User: The target is a carboxypeptidase regulatory-like domain-containing protein from Flavobacteriales.

Target sequence: MPMRFSCFLGLLLLALTSCYKSKPTSLRVEVKTISGSAVSGASVKVKGVPPDNTGNNLLLIDYEEATNGDGIAFFNLDGVYQPGQSGVAIVEVKALKTGLAAEEIVELKEEIDNRVELVLQ

Starting minibinder: QDDNYYPRFYSYKEKGKHYPAIDLYRPGKKEPFQQGFFDKDDNFYEKEDGKLKLVKNPKEEERKRFEKIMKKYPKVVKILRKYL

Backbone model:
Amino acid sequence: MPMRFSCFLGLLLLALTSCYKSKPTSLRVEVKTISGSAVSGASVKVKGVPPDNTGNNLLLIDYEEATNGDGIAFFNLDGVYQPGQSGVAIVEVKALKTGLAAEEIVELKEEIDNRVELVLQ
Amino acid sequence: QDDNYYPRFYSYKEKGKHYPAIDLYRPGKKEPFQQGFFDKDDNFYEKEDGKLKLVKNPKEEERKRFEKIMKKYPKVVKILRKYL
Repeated sequence: MPMRFSCFLGLLLLALTSCYKSKPTSLRVEVKTISGSAVSGASVKVKGVPPDNTGNNLLLIDYEEATNGDGIAFFNLDGVYQPGQSGVAIVEVKALKTGLAAEEIVELKEEIDNRVELVLQ
Repeated sequence: QDDNYYPRFYSYKEKGKHYPAIDLYRPGKKEPFQQGFFDKDDNFYEKEDGKLKLVKNPKEEERKRFEKIMKKYPKVVKILRKYL
């Protein structure tokens, strides 16, 4: 019997081990007015602390999304964690709409759907 | 070498315990040039062979660098210490 078929089994086993993966890290930012109304079309930025504004950093944390009709901006933040980092990461979240703003330091938790509410003022 | 670096703050988790952690990077580098981990008493740890090891006599320059960064970002340090 040719030995080619045993090589296929070895490759399959490697593929099975490579299928394990972590849960995504996400952040939902809800933006509201002082009266509690959802704010659509708000600019929401997620940056590291401190922010890196040079654009020269391979590890730049700099995300931007607009809130949808429900006043929510969604971020996939898997890229916030570098090799060897774990646990709680620290990011700054800022929302802007029509001269109003809100800002908060967020404790980003690994492998869950994180949530924060910002009230524009 | 010196003032051209940026920190990344996180709460490093090991065996159910959290340690305030700071990684320092130079622009364009993927690996931190310095890492520091701290417990509730501000003892300094480094990672060796994937485990945190207490550093009895940290280099003065390295310790000062972390102290300078922690003083500059007191809100972040306060947040991370909540997990201790």

All structures and effects on binding here are computed predictions, not measurements.

The first candidate makes Y6Q, K29L and L80P in the binder. Y6 grazes target D52 and L59, K29 grazes L59, and L80 rests against target I90. Is binding preserved?

Model: No, predicted binding falls sharply, with no reliable pose. Proline probably disrupts the helix holding L80, though the other substitutions may contribute. The starting design remains the template.

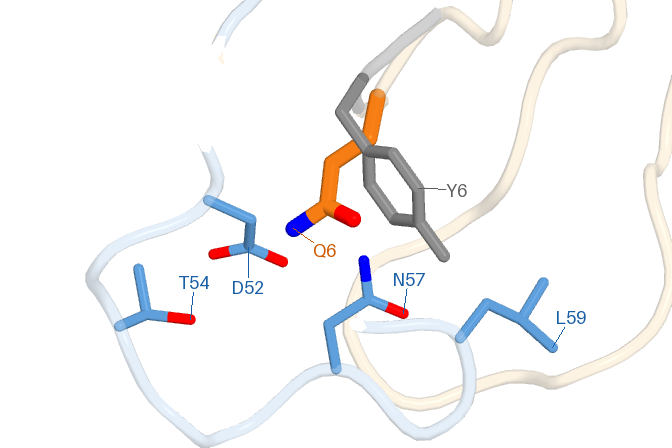
Y6Q laid onto the earlier pose near target D52 and L59, with the old side chain gray, the new one orange and target residues blue. Dashes in these pictures mark polar contacts in a single prediction; only those that persist from model to model count as bonds in the text.

User: Would swapping the template for Y6H with Y25L improve our hit? Binder Y25 lies against target L59 and hydrogen-bonds to Q85.

Model: No, it's a large predicted setback, without a dependable pose. Leucine cannot make that hydrogen bond, a possible cause that can't be separated from Y6H.

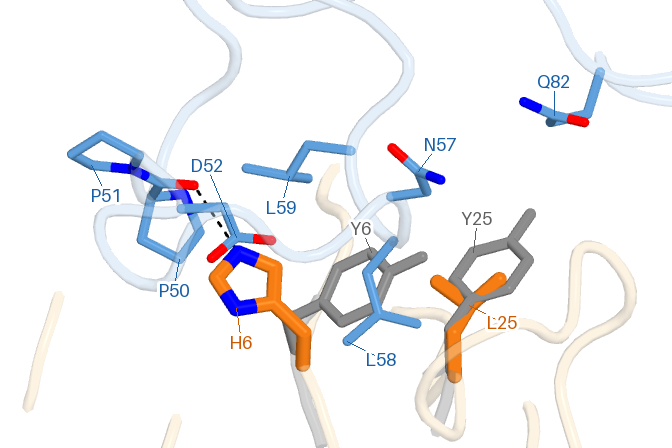
Y6H and Y25L near target D52, L59 and Q82.

User: Is binding enhanced by Y73M and V76L? Binder Y73 touches target P50, and V76 touches V49 and I90.

Model: No, it's predicted to diminish. M73 keeps P50, but L76 holds only V49, and binder K75 loses target I105. Binder Y10 gains contacts with target V80, Y81 and Q85, apparently too little compensation. The longer leucine may seat the helix less well.

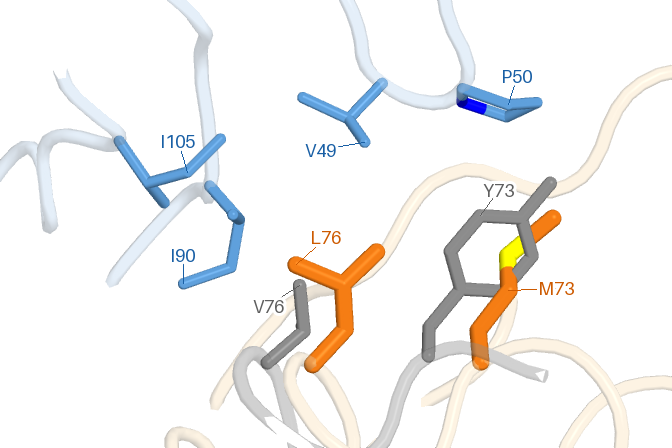
V76L and Y73M beside target V49, P50, I90 and I105.

User: Does binding survive S11F, Y25H and K82R? Besides the Y25 contacts, binder S11 pairs backbones with target V88, and binder K82 forms a salt bridge with target E107.

Model: No, it's greatly reduced in the prediction, and no clear pose emerges. Arginine keeps the charge, so crowding by F11 or the altered ring at 25 seems a likelier cause.

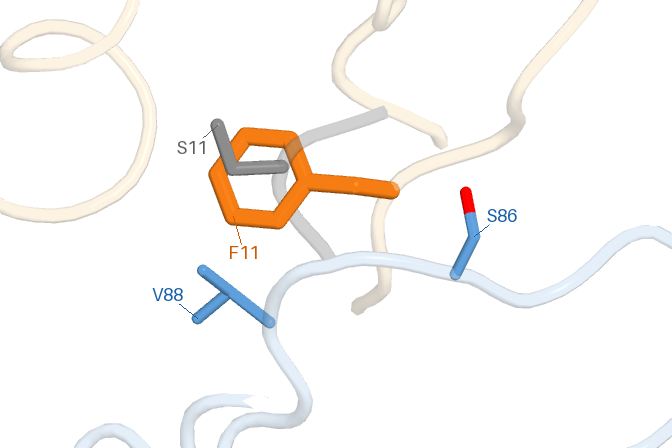
S11F beside target S86 and V88.

User: Would Y25F with Y83H improve on the template? Binder Y25 bonds to target Q85, while Y83 contacts target V88 and E107, hydrogen-bonding to the latter.

Model: No, the modelled setback is severe, leaving no trustworthy pose. Both tyrosine hydroxyls disappear, which suggests that at least one of these side chains matters.

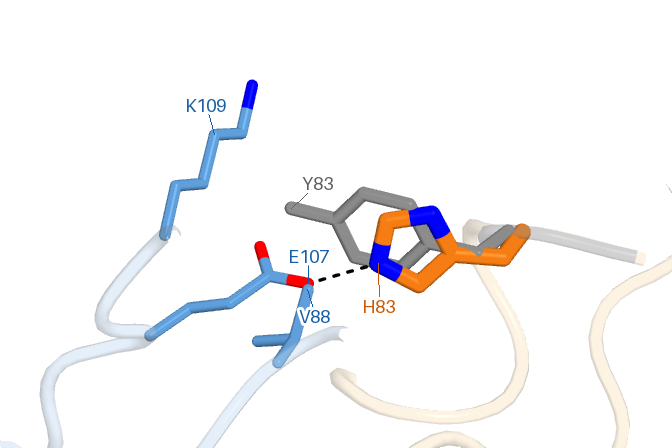
Y83H near target V88, E107 and K109.

User: Do R8P and S11D enhance binding? Binder R8 hydrogen-bonds to the backbone of target L59 and touches I61, and S11 pairs with V88.

Model: No, predicted binding is much diminished and the pose is unresolved. Proline lacks the backbone NH used in strand pairing, and aspartate puts a charge beside a valine. Either could upset the binder's first strand.

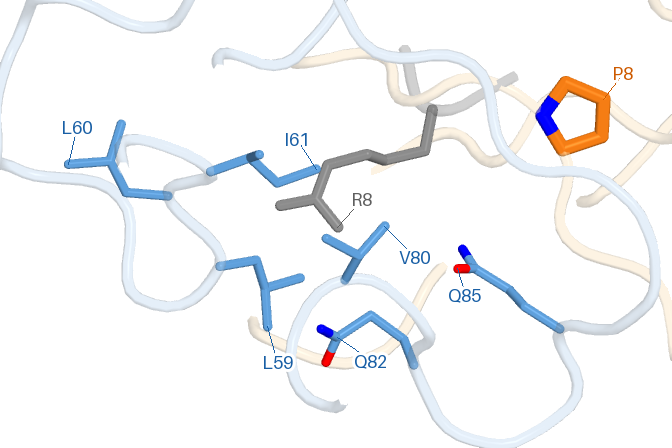
R8P laid onto the earlier pose near target L59, I61 and Q85.

User: Is binding preserved with P7V and K82E? Binder P7 sits against target P50, and K82 pairs with E107.

Model: No, it's expected to drop steeply, with no convincing pose. Glutamate plausibly turns attraction to E107 into repulsion, although P7V may share the blame.

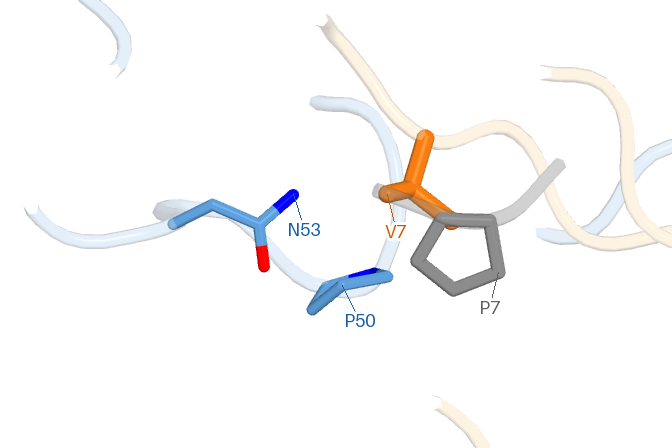
P7V near target P50 and N53.

User: Would Y6T, R8L and K75F give a better hit? Binder Y6 skims target D52 and L59, R8 engages L59 and I61, and K75 leans on I105.

Model: No, that's a predicted setback. T6 brushes target N56 and L58, F75 keeps I105, and L8 keeps I61 but loses the bond to L59. Binder F9 adds target P50 and Y25 adds L60. Leucine may offer too little to replace arginine's bond, but its effect isn't isolated.

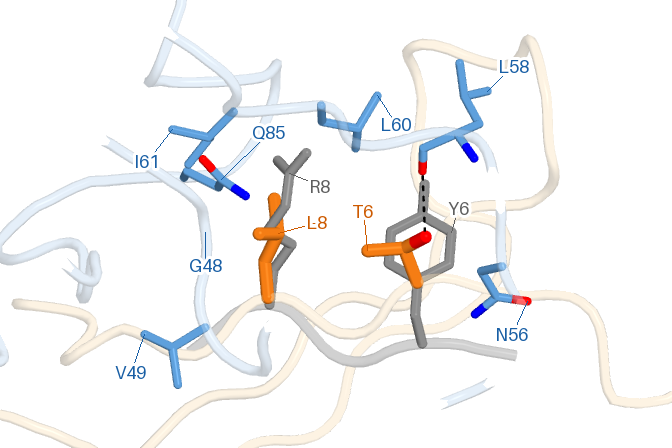
R8L and Y6T near target N56, L58, L60 and I61.

User: Is binding enhanced by R8F and K30N? Binder R8 meets target L59 and I61, and K30 lies against L58.

Model: Yes, it's predicted to be enhanced, and this becomes the template. F8 nestles among target I61, V80, A89 and Q85, while N30 only grazes Q82. Binder Y25 gains target L60, and S11 loses its packing against V88. The phenyl ring probably fills a largely nonpolar pocket better than arginine or leucine, though K30N may help too.

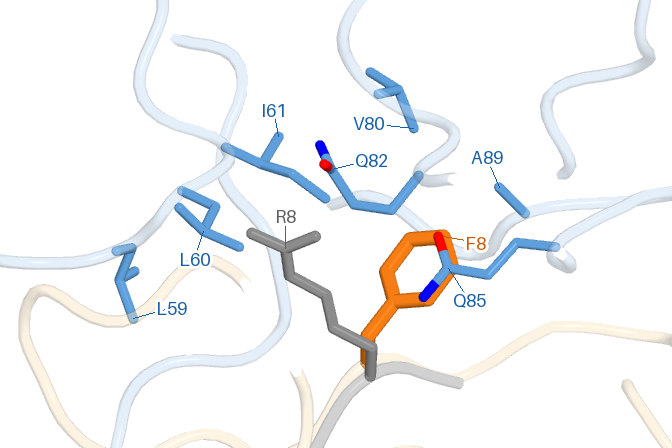
R8F among target I61, V80, Q85 and A89.

User: Does the new template's binding hold with K13Y and K82Y? The backbone of binder K13 hydrogen-bonds to target S86, and K82 pairs with E107.

Model: No, computed binding drops heavily and no pose is reliable. A backbone bond needn't depend on the side chain, so the lost salt bridge is a suspect. However, the candidate with charge-preserving K82R also fares badly, and position 82 never changes alone.

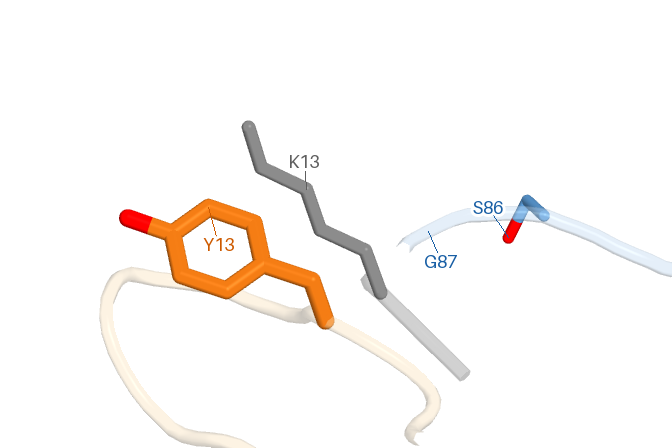
K13Y beside target S86 and G87.

User: Would N4G, Y6L and K29Y improve our hit? Binder Y6 now brushes target L59 and L60, while N4 and K29 make no lasting contact.

Model: No, the prediction is a setback. L6 settles against target L58, and G4 and Y29 stay unengaged. These contacts don't explain the decline.

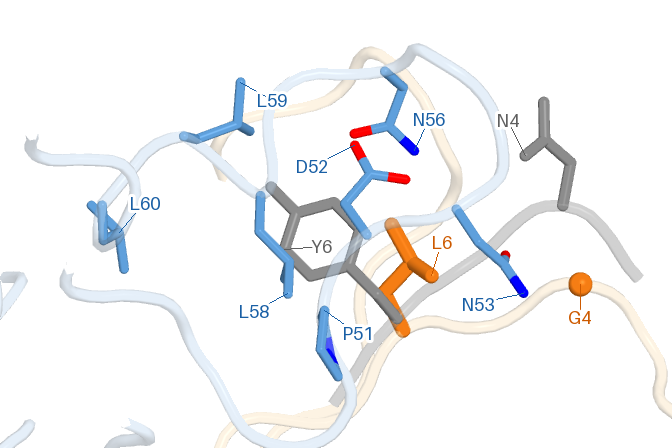
Y6L and N4G near target D52, L58, L59 and L60.

User: Do P7A, F9W and E31K enhance binding? Binder P7 grazes target V49, F9 contacts V49 and I90 and pairs backbones with I90, and E31 has no steady partner.

Model: Yes, modelled binding is enhanced, and all three enter the template. W9 keeps both interactions with I90, touches target P50 and hydrogen-bonds to the V49 backbone. A7 skims V49 and L60, and K31 stays free. Binder Y6 gains target D52, F8 gains Y81, and Y25 bonds to Q82. Tryptophan's ring NH offers a donor that phenylalanine lacks, a plausible but unisolated source of the gain.

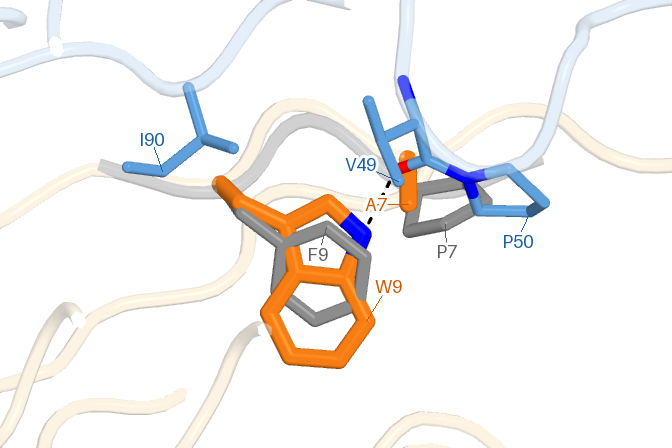
F9W and P7A beside target V49, P50 and I90.

User: Is binding preserved with P20I and K53V? Neither binder residue steadily touches the target.

Model: Preserved and improved, in the prediction, so this is the next template. Neither new residue engages the target either. Yet binder Y5 now meets target P50, Y6 meets P51, and A7 pairs backbones with P50, while binder K47 loses its bond to G84. Isoleucine and valine suit strands, so they may firm up the binder's sheet and act indirectly.

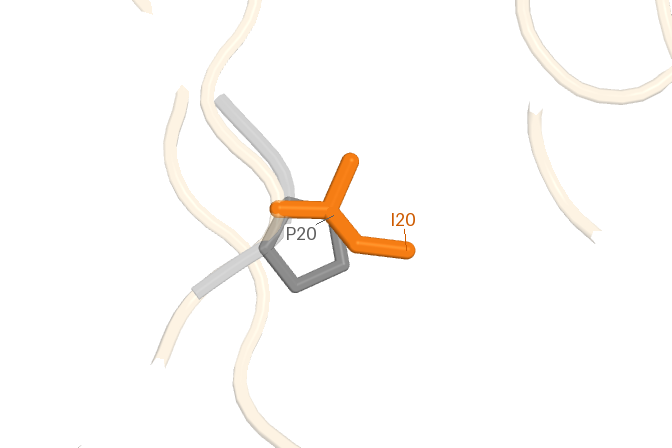
P20I, with no target residue close enough to be drawn.

User: Would Y10Q, N30M and Y73F improve on that template? Binder Y10 covers target Q85 and A89, N30 touches L60 and bonds through its backbone to Q82, and Y73 contacts V49 and P50.

Model: No, it's a major predicted setback. F73 keeps its partners. Q10 retains Q85 and bonds to the target's S86 backbone but loses A89, and M30 holds only L60. Binder Y25 lets go of Q82, and S11 loses a bond to V88. The interface around target Q82 to A89 seems to loosen.

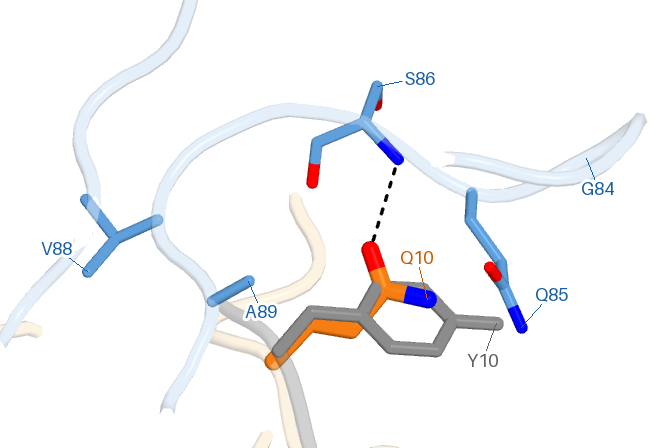
Y10Q near target Q85, S86 and A89.

User: Is binding enhanced by S11T and Y25R? Binder S11 hydrogen-bonds with the target's V88 backbone, and Y25 touches L60 and Q82 and bonds to Q82 and Q85.

Model: No, it's expected to be greatly diminished, and the pose shifts. T11 keeps serine's bonds. R25 bonds to Q85 and the target's V80 backbone but abandons L60 and Q82. Binder Y5 slides from target P50 to P51, and Y6 loses P51 and D52. Every replacement of Y25 accompanies a large predicted loss, suggesting that both ring and hydroxyl matter, though none comes alone.

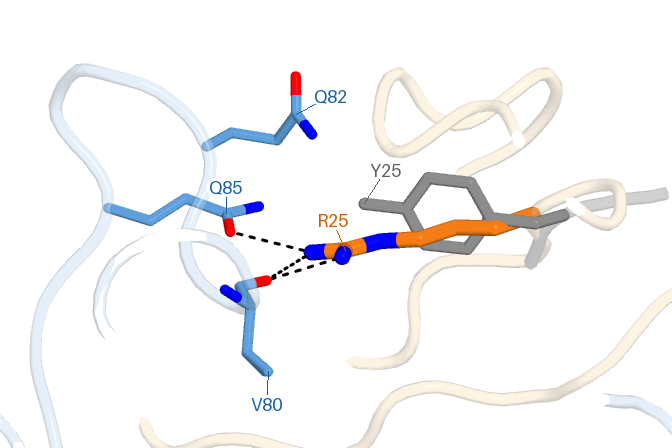
Y25R near target V80, Q82 and Q85, with the old binder laid onto the new pose.

User: Is binding preserved with Y5W and L80M? Binder Y5 rests on target P50, and L80 on I90.

Model: Yes, predicted binding is essentially preserved, and the template stays. M80 keeps I90, while W5 only grazes P50. Binder V76 loses target V49, and I79 loses I90. Methionine appears to be an adequate nonpolar stand-in for leucine.

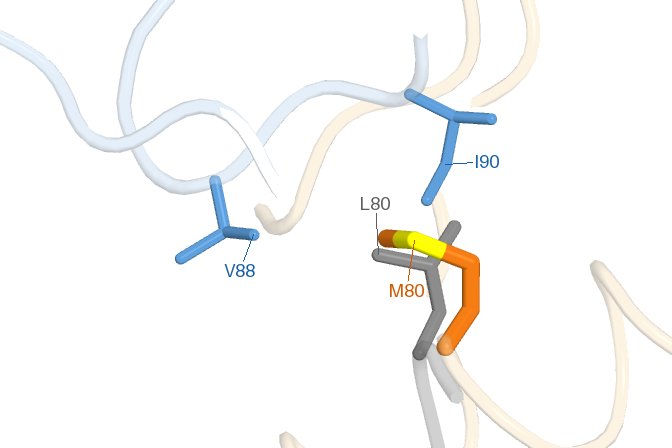
L80M near target V88 and I90.

User: Would A7S with Y10Q improve our hit? Binder A7 pairs backbones with target P50, and Y10 covers Q85 and A89.

Model: No, the computed setback is large. S7 bonds to the target's V49 backbone instead, and Q10 to that of S86, giving up Q85 and A89. Binder Y5 and Y6 lose their previous contacts, despite new ones elsewhere with target P51 and L58. Both Y10Q candidates lose A89 and fare badly, hinting that a hydrogen bond cannot replace this ring.

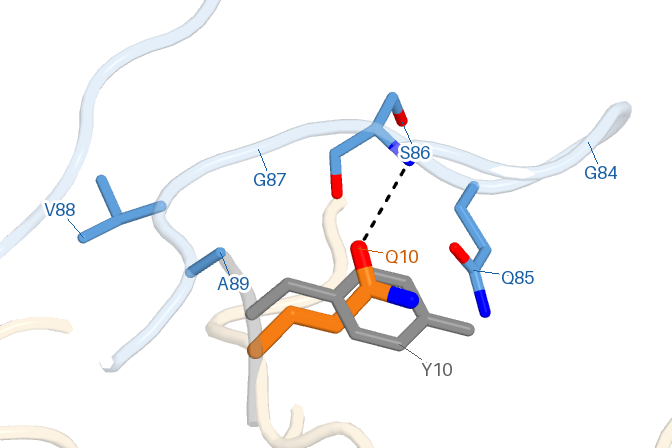
Y10Q near target Q85, S86, V88 and A89.

User: Do Y5R and F8W enhance binding? Binder Y5 touches target P50, and F8 sits among I61, V80, Y81, Q85 and A89.

Model: No, predicted binding is strongly diminished. W8 keeps those neighbors and adds a bond to Q85, while R5 merely brushes target P50 to D52. Binder Y6 loses P51, A7 unpairs from P50, and S11 loses a bond to V88. The bulkier ring may displace the strand, or losing Y5 may loosen its end.

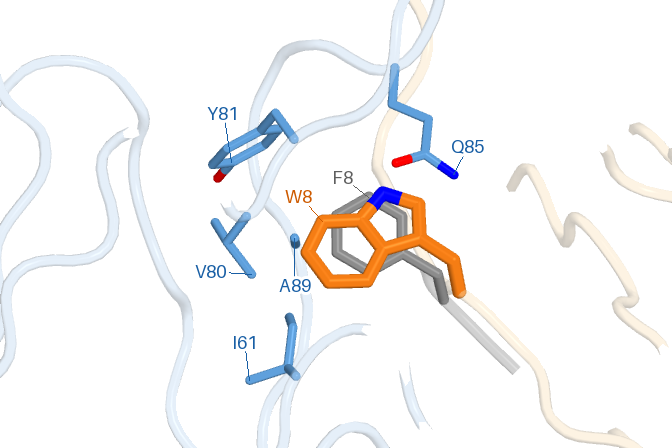
F8W among target I61, V80, Y81, Q85 and A89.

User: Which design is best overall, and what does this target want?

Model: The best carries P7A, R8F, F9W, P20I, K30N, E31K and K53V. It is predicted to bind far better than the start, with a confidently modelled interface.

Final sequence: QDDNYYAFWYSYKEKGKHYIAIDLYRPGKNKPFQQGFFDKDDNFYEKEDGKLVLVKNPKEEERKRFEKIMKKYPKVVKILRKYL

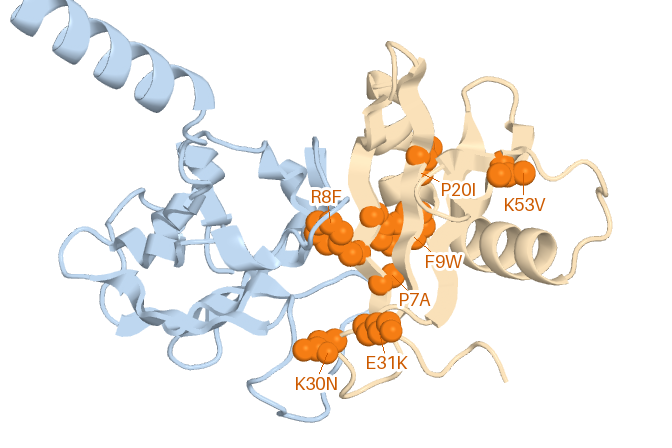
The final complex, with the target pale blue, the binder pale orange and side chains that differ from the start as orange spheres.

The predictions favor a binder strand whose positions 7, 9 and 11 pair backbones with target P50, I90 and V88. Along it, they favor small residues at 7 and 11, phenylalanine at 8 among target I61, V80 and A89, tryptophan at 9 bonding to target V49, and tyrosine at 10 over Q85 and A89. Binder Y25 supplies a ring against target L60 and hydrogen bonds to Q82 and Q85.

On the binder's helix, they favor nonpolar residues at 76, 79 and 80 against target I90, with K82 and Y83 engaging target E107. Strand-forming residues at binder 20 and 53 may help from outside the interface.

Since substitutions always come in groups, these preferences are inferences. The predictions argue against proline in the contacting strand or helix, bulk or charge at 11, a negative charge facing target E107, and trading away the tyrosines at 10 and 25, even for side chains that make new hydrogen bonds.